# Replacements in an antibody Fv directed at a RelE/ParE family toxin

## The starting design

The target is a RelE/ParE family toxin from a type II toxin-antitoxin system of Salinarimonas, possibly a single domain of the protein. Every structure and every effect on binding here comes from prediction, not measurement.

Target sequence: MPARLRIAPAAARDLDKVRLWLRQPGSGRQASLALRNIAAAIADLASAPFRWPESVDHPRRRVRIVRGHTIVYRVEPDDPLLPAEETRVIVLRVFQPRQNRVLG

Starting Fv: VH: QVQLVQSGAEVKKPGASVKVSCKASGYTFTDYFMNWVRQAPGQGLEWMGNIFPGSGATNYNEKFKNRVTMTRDTSTSTVYMELSSLRSEDTAVYYCARETVLGFDYWGQGTLVTVSS VL: DIVMTQSPDSLAVSLGERATINCKSSQSLDNEDGSWSELTWYQQKPGQPPKLLIYWAAIRASGVPDRFSGSGSGTDFTLTISSLQAEDVAVYYCQNYFNGVWTFGGGTKVEIK

Folding the sequences together gives this model.
């Protein structure tokens, strides 16, 4: 059973900015596929909440990089011995490539 | 807090036009597509089209393409939907809804447009 | 163009019992690797605008009770209410996005038996 997945308001805003950036004139189908890959990677976090490493810069946060974007998330409870179905994944931020990154 | 406030109910004759407004507040108006969805009495939801207020770019459902115009005024954070050549089948509640990557997360209260002879 | 077909058109379910609503698309809604589906569910109570319920086939929107769950992939999707409550009486709509076009299913009315 997968973890429960939640997208925090800040991450939703980050994703909308990514969506708008990727859908600019001239971006085409490749940009749409990039957004889909990022969304799929976020959804997949629920299958293996502890698979990706803790952030060096943001303690007790985990980081997955997809297409240059940095997905920052946490797991509640933060106990890697728990099965996924006993946990909740909260996506905190989605940073674009080479952006100044401050968790709020 | 995000709010979408629509103009009041309208009664129109066949052949006329109607223009419904949707005023947005509580977020950056130019960053999100705004959608229009209608619902005839006792019927389901029907997507009419959307507008991106940052550019004014529109996408229309082919069914309405020749009769619908969507515009915005960034100074008042308001979108408009105008439907022309009205007929009785256009009697419906018209909703505006903010589009995010997660779906339509905030909806206006709806505007009843009644088209009667 | 994608056609979204919901079934049943209506159902009556006793309080505390399970309600199951189906949505079928005329084309697959999965991404290329099959790990994600752009399928959304809305709840609409009488006299109210629709409310976002489930996004990406399976993820509950903020504030949505745990008794609501979404599942499915490809062309076949399901919304389940594990223990129907009185406040769940509503019409439920599935929705898809494809190539700039949003499409709603026809709706499923859920009533108390």
């Amino acid at each position: 059973m997968p973890a429960r997945l939640r997208i925090a308001p800040a991450a939703a805003r980050d994703l909308d900015k990514v969506r708008l950036w990727l859908r600019q004139p001239g971006s085409g189908r490749q940009a749409s596929l990039a957004l889909r890959n990022i969304a799929a990677a976020i959804a997949d976090l629920a299958s293996a909440p502890f698979r990706w490493p803790e952030s060096v810069d943001h303690p007790r946060r985990r980081v997955r990089i997809v297409r240059g974007h940095t997905i920052v998330y946490r797991v509640e409870p933060d106990d890697p011995l728990l099965p996924a179905e006993e946990t909740r994944v909260i996506v905190l931020r989605v940073f674009q490539p080479r952006q100044n990154r401050v968790l709020g | 807090q995000v709010q979408l406030v629509q103009s009041g109910a309208e009664v129109k004759k066949p052949g006329a036009s109607v223009k419904v407004s949707c005023k947005a507040s509580g977020y950056t108006f130019t960053d999100y597509f705004m959608n229009w969805v209608r619902q005839a009495p006792g019927q389901g939801l029907e997507w009419m089209g959307n507008i991106f207020p940052g550019s004014g770019a529109t996408n229309y459902n082919e069914k309405f393409k020749n009769r619908v115009t969507m515009t915005r005024d960034t100074s008042t954070s308001t979108v408009y939907m105008e439907l022309s050549s009205l007929r009785s089948e256009d009697t419906a509640v018209y909703y505006c809804a903010r589009e995010t990557v997660l779906g339509f997360d905030y909806w206006g209260q709806g505007t009843l447009v009644t088209v009667s002879s | 163009d994608i056609v979204m077909t919901q079934s049943p058109d209506s159902l009556a379910v006793s309080l505390g019992e399970r309600a199951t609503i189906n949505c079928k698309s005329s084309q697959s809604l999965d991404n290329e690797d099959g790990s994600w589906s752009e399928l959304t569910w809305y709840q609409q109570k009488p006299g109210q605008p629709p409310k976002l319920l489930i996004y990406w086939a399976a993820i509950r929107a903020s504030g949505v009770p745990d008794r609501f769950s979404g599942s499915g992939s490809g062309t076949d999707f399901t919304l389940t209410i594990s223990s129907l409550q009185a406040e769940d009486v509503a019409v439920y709509y599935c929705q898809n996005y494809f190539n700039g076009v949003w499409t709603f299913g026809g709706g499923t009315k859920v009533e108390i038996k």

Numbering is sequential along each chain. Binder residues carry VH or VL, and residues without a prefix belong to the target.

The heavy chain sits on a target helix. In CDR-H3, VH E99 forms a salt bridge with R19, VH L102 lies against A12, and VH V101 covers L15, D16 and R19 while its backbone hydrogen-bonds to D16. VH Y32 also meets D16, and VH F33 and VH F52 rest on L20.

The light chain spans a second helix and a strand. VL W36 covers R36, A39 and A40, and VL W56 touches I7, L15, A39 and I42. Along the strand, VL Y55 meets I7, VL I59 meets L5, and R4 pairs with VL D66 while lying near the like-charged VL R60. VL Y97 hydrogen-bonds to R23. This Fv is the first working design.

## VH V101I + VL N99Q

Predicted binding is essentially unchanged, and the working design stays. The longer VH I101 keeps valine's contacts and backbone hydrogen bond and also reaches L35, to no evident benefit. VL 99, in CDR-L3, makes no lasting contact with either amide.

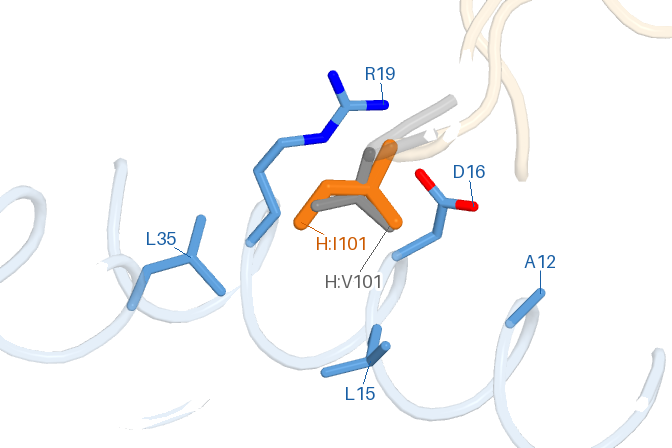
VH V101I near A12, L15, D16, R19 and L35, with the old side chain gray, the new one orange and target residues blue. Here and below, any dashes link polar atoms that lie close in one sampled model; the description keeps to bonds found in a majority of the models.

## VH F52G + VH E99I + VL S35T

Predicted affinity falls sharply, and the candidate is dropped. No reliable pose emerges, so only the old contacts offer clues. Glycine removes the ring on L20, and isoleucine cannot pair with R19. VL S35, in CDR-L1, only grazes A40 beforehand.

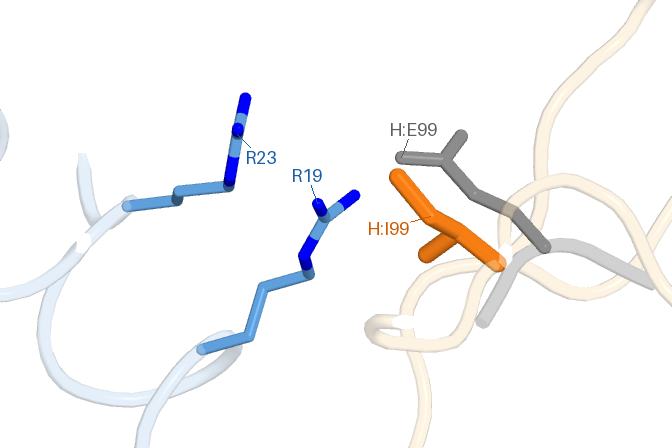
VH E99I beside R19 and R23.

## VH E99Q + VH L102Y + VL Y97E

This candidate is predicted to impair binding severely and is set aside. Its placement is uncertain. Glutamine keeps glutamate's shape but lacks the charge that suits R19, tyrosine may crowd A12, and VL 97 loses its ring against R23. Any of these could contribute.

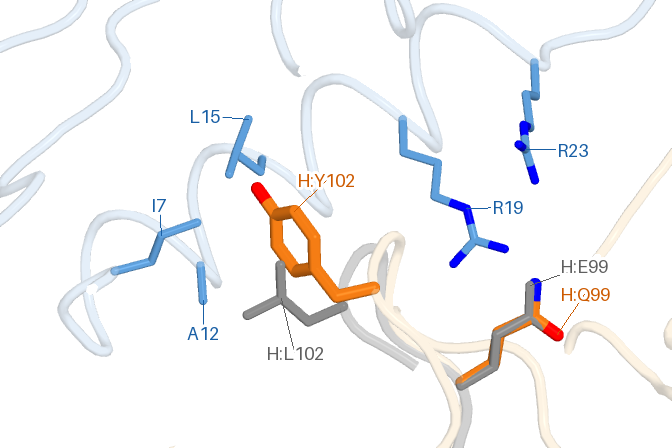
VH L102Y and VH E99Q in superposed designs, with I7, A12, L15, R19 and R23.

## VH E99W + VL W56V + VL Y97W

Predicted binding is much weaker, so nothing is kept. The complex cannot be modelled with confidence. The acid facing R19 is again gone, valine probably cannot span the nonpolar patch under VL W56, and tryptophan lacks the hydroxyl of VL Y97.

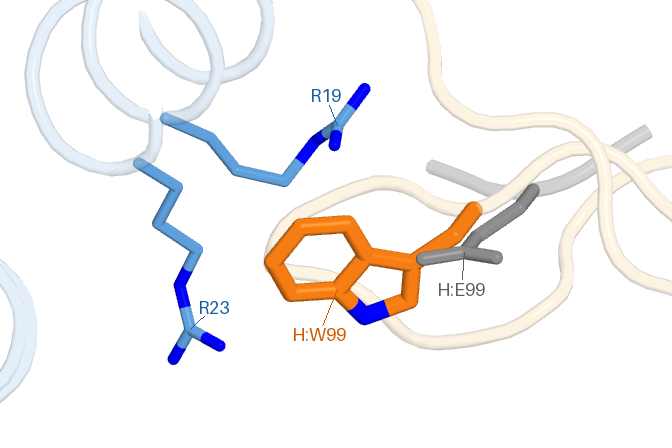
VH E99W with R19 and R23.

## VL Y97S + VL F98Y

Predicted affinity holds about level, and the working design is unchanged. Serine gives up both the hydrogen bond and the packing with R23, and VH E99 loses its packing against R19. VL 98 has no steady contact before or after. The VL Y97 contact therefore looks dispensable.

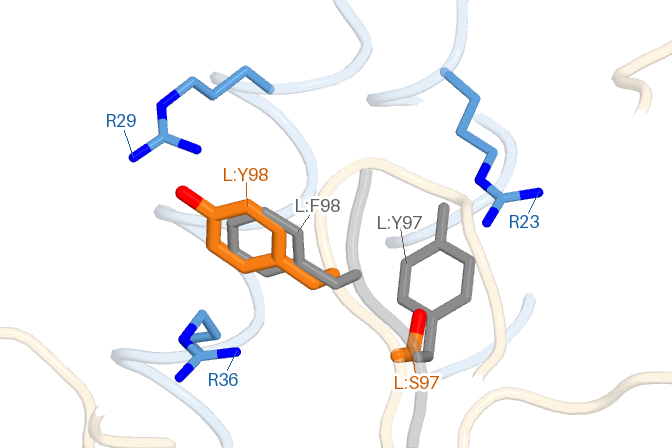
VL Y97S and VL F98Y, with R23, R29 and R36.

## VH F52L + VL W102F

The pair is predicted to strengthen binding and enters the working design. In CDR-H2, leucine rests on L20 as phenylalanine did, so this nonpolar contact needs no ring. VL F102, in CDR-L3, brushes R19, where tryptophan made no steady contact. These small differences do not explain the gain.

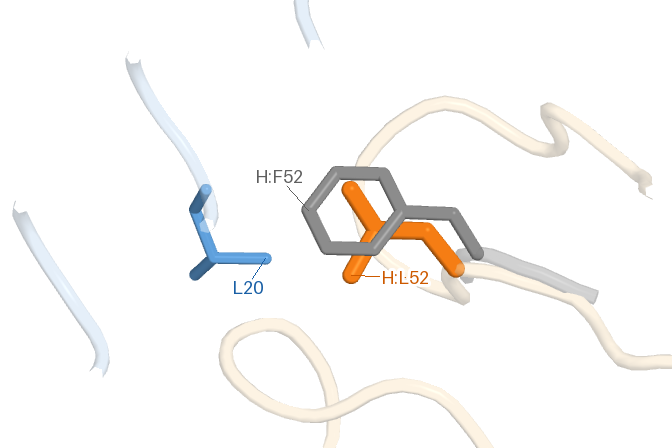
VH F52L against L20.

## VH T100V + VL W56R

Predicted binding is far weaker, and both replacements are discarded. No dependable pose is found. Valine removes a hydroxyl near D16 and R19, while arginine puts a charge where tryptophan lay on I7, A39 and I42. That mismatch is a plausible cause, though it is not tested alone.

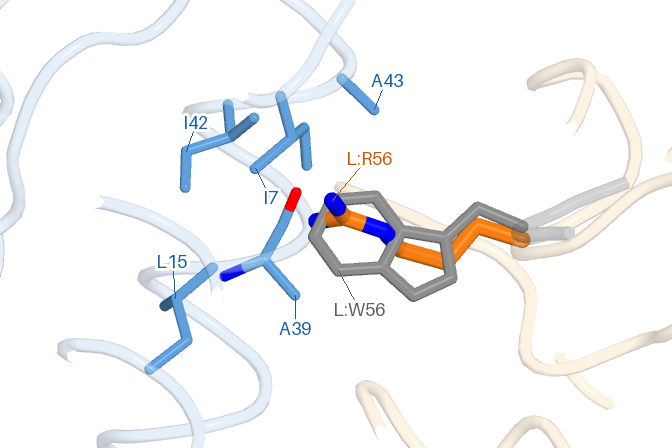
VL W56R in superposed designs, with I7, L15, A39, I42 and A43.

## VL S35E + VL N99F

Predicted affinity drops steeply, and the working design stands. The candidate has no well-defined position on the target. VL S35 had no steady contact and VL N99 only skimmed R36, so lost contacts explain little. The larger side chains may simply not fit.

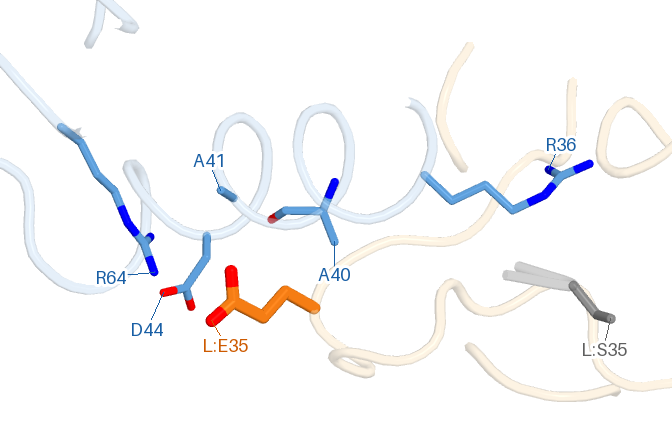
VL S35E in superposed designs, with R36, A40, A41, D44 and R64.

## VH T100S + VL W36P

Predicted binding is stronger, and this becomes the working design. Serine hydrogen-bonds to D16, which threonine only grazed. Proline keeps the A39 contact but leaves R36, which now packs against VL S35 and VL D33 and forms a salt bridge with the latter. Trading the bulky ring for proline may let CDR-L1 settle closer, although either replacement could supply the gain.

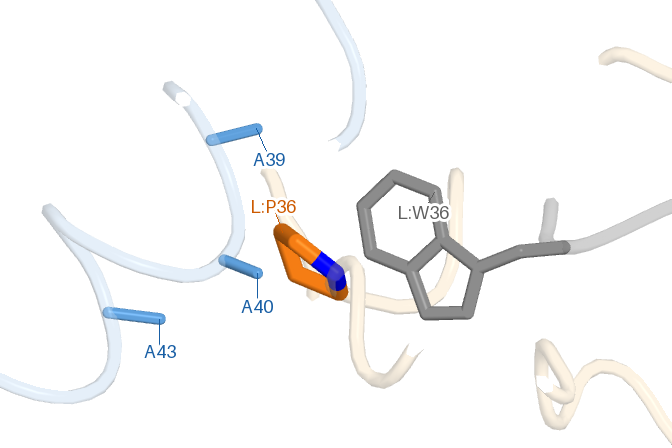
VL W36P in superposed designs, with A39, A40 and A43.

## VH F33Y + VL I59F

These replacements are predicted to weaken binding and are not retained. VH 33, now against R23, keeps that contact as tyrosine. In CDR-L2, VL F59 holds L5 but trades I7 for A43. Three other interactions vanish: VH L102 with A12, VL R60 with R4, and a backbone hydrogen bond from VL V64 to R6. The ring at VL 59 may be displacing the strand.

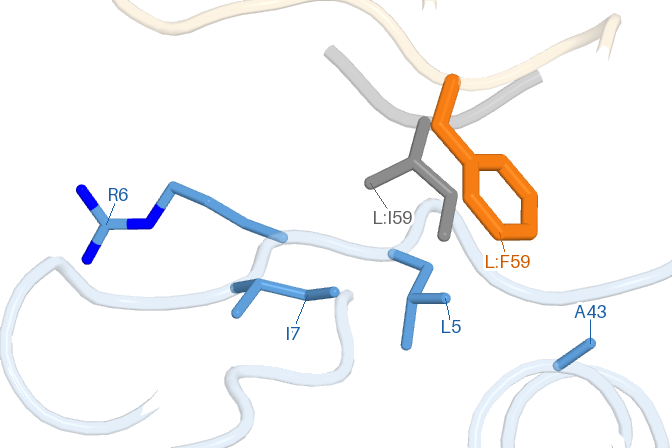
VL I59F among L5, R6, I7 and A43.

## VL D33Q + VL S35A

Predicted affinity rises, and both replacements are carried forward. Glutamine exchanges the R36 salt bridge for a hydrogen bond and reaches L33. Alanine keeps R36 and adds A40, a small nonpolar partner suited to a methyl group. VL N31 also meets R36. Broader packing seems to outweigh the lost charge pair.

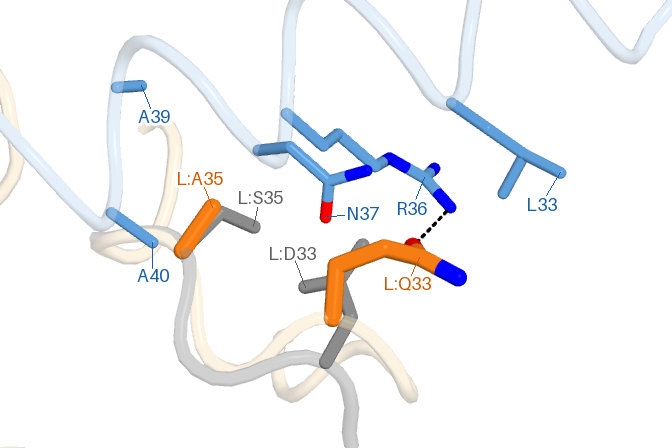
VL D33Q and VL S35A, with L33, R36, N37, A39 and A40.

## VL P36L + VL R60L

Predicted binding is weaker, so the working design remains. VL L36 touches A39 and A40 instead of A39 and A43, and VL Q33 loses hold of L33 and R36. VL L60 still packs against R6 while removing a positive charge near R4 and R6, and VL A61 gains a backbone hydrogen bond to R6. The disturbance of CDR-L1 appears to cost more than these changes return.

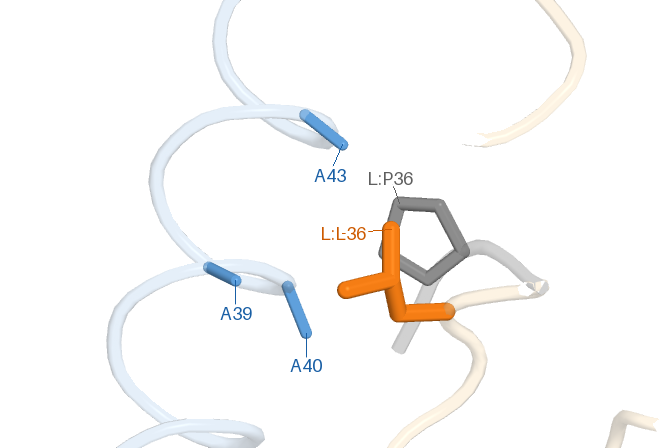
VL P36L with A39, A40 and A43.

## VH E99Q + VL A35E

The pair is predicted to impair binding greatly and is dropped. VH E99 had been bridging both R19 and R23, whereas glutamine merely brushes R19. VL E35 loses alanine's fit against R36 and A40, only grazing S32 and R36, and VL N31 and VL Q33 lose contacts too. Both helices are held less closely, so neither replacement can be singled out.

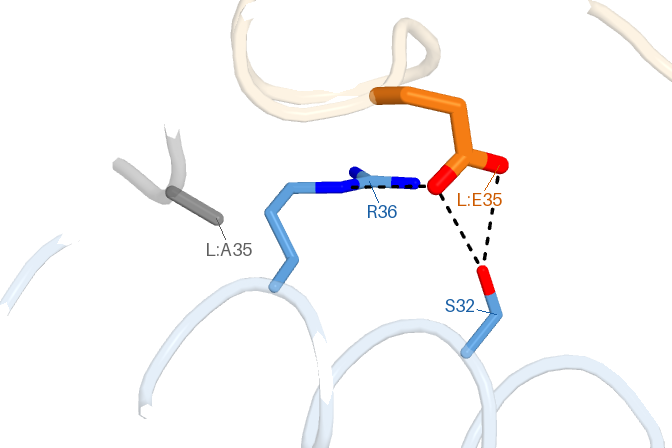
VL A35E in superposed designs, with S32 and R36.

## VH F33A + VL P36M + VL I59L

Predicted affinity falls, and the candidate is not adopted. VH A33 only skims L20 and R23. Methionine adds A40 to proline's contacts, VL L59 keeps L5, and VL E38 gains a salt bridge with R19. Against this, VH D31 leaves L20, VH L102 leaves I7, and VL Q33 loses its hydrogen bond to R36.

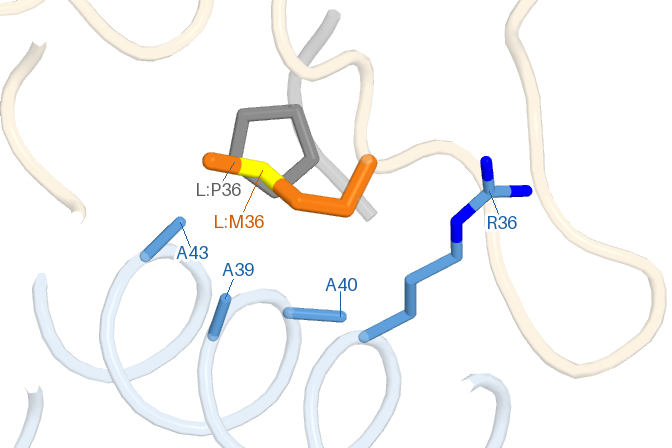
VL P36M with R36, A39, A40 and A43.

## VH F33A + VL I59L + VL F98N

This combination is predicted to improve binding and becomes the working design. VH A33 grazes R23, VL L59 stays on L5, and VL N98 lightly touches R36, where phenylalanine had no steady contact. The same three contacts disappear as in the previous candidate, so they cannot alone explain its decline. The opposite outcomes point to keeping VL P36, gaining VL N98, or both.

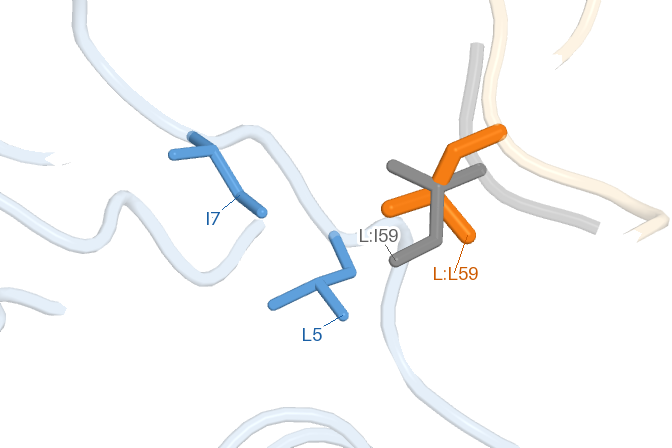
VL I59L beside L5 and I7.

## VH Y32D + VL A35M + VL L59Q

Predicted binding weakens drastically, and none of the three is kept. No trustworthy pose remains. Aspartate would face the like-charged D16, methionine may overfill the space by R36 and A40, and glutamine puts a polar group against L5.

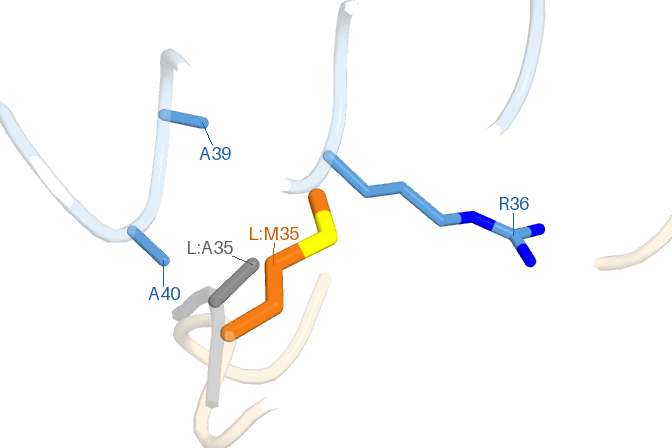
VL A35M with R36, A39 and A40.

## The resulting design

The best design carries VH F33A + VH F52L + VH T100S + VL D33Q + VL S35A + VL W36P + VL W102F + VL I59L + VL F98N. Its interface is confidently modelled, and its predicted binding is far stronger than that of the starting design.

Final Fv: VH: QVQLVQSGAEVKKPGASVKVSCKASGYTFTDYAMNWVRQAPGQGLEWMGNILPGSGATNYNEKFKNRVTMTRDTSTSTVYMELSSLRSEDTAVYYCARESVLGFDYWGQGTLVTVSS VL: DIVMTQSPDSLAVSLGERATINCKSSQSLDNEQGAPSELTWYQQKPGQPPKLLIYWAALRASGVPDRFSGSGSGTDFTLTISSLQAEDVAVYYCQNYNNGVFTFGGGTKVEIK

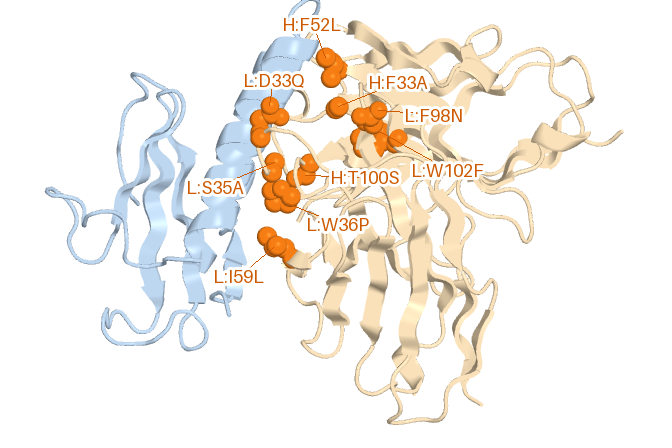
The final complex, with the target pale blue, the binder pale orange and side chains that differ from the start as orange spheres.

## What this target wants

Because the replacements come in groups, these preferences are inferences. On the first helix, the predictions favor an acid at VH 99 for R19 and R23, with VL E38 also pairing with R19. Every candidate lacking VH E99 has much weaker predicted binding. D16 suits a serine hydroxyl at VH 100, the backbone of VH 101 and tyrosine at VH 32. Aliphatic side chains at VH 52, VH 101 and VH 102 cover L20, L15 and A12.

On the second helix, the predictions favor a compact CDR-L1, with alanine at VL 35 and proline at VL 36 against A39, A40 and A43, and amides at VL 31 and VL 33 alongside R36. The patch around I7 and I42 suits the aromatic VL Y55 and VL W56, and L5 suits leucine or isoleucine at VL 59.

The predictions disfavor candidates that neutralize VH 99, replace VL W56, place an acid at VH 32, put long side chains at VL 35 or VL 36, or make VL 59 aromatic or polar. Extra contacts alone do not reliably raise predicted affinity.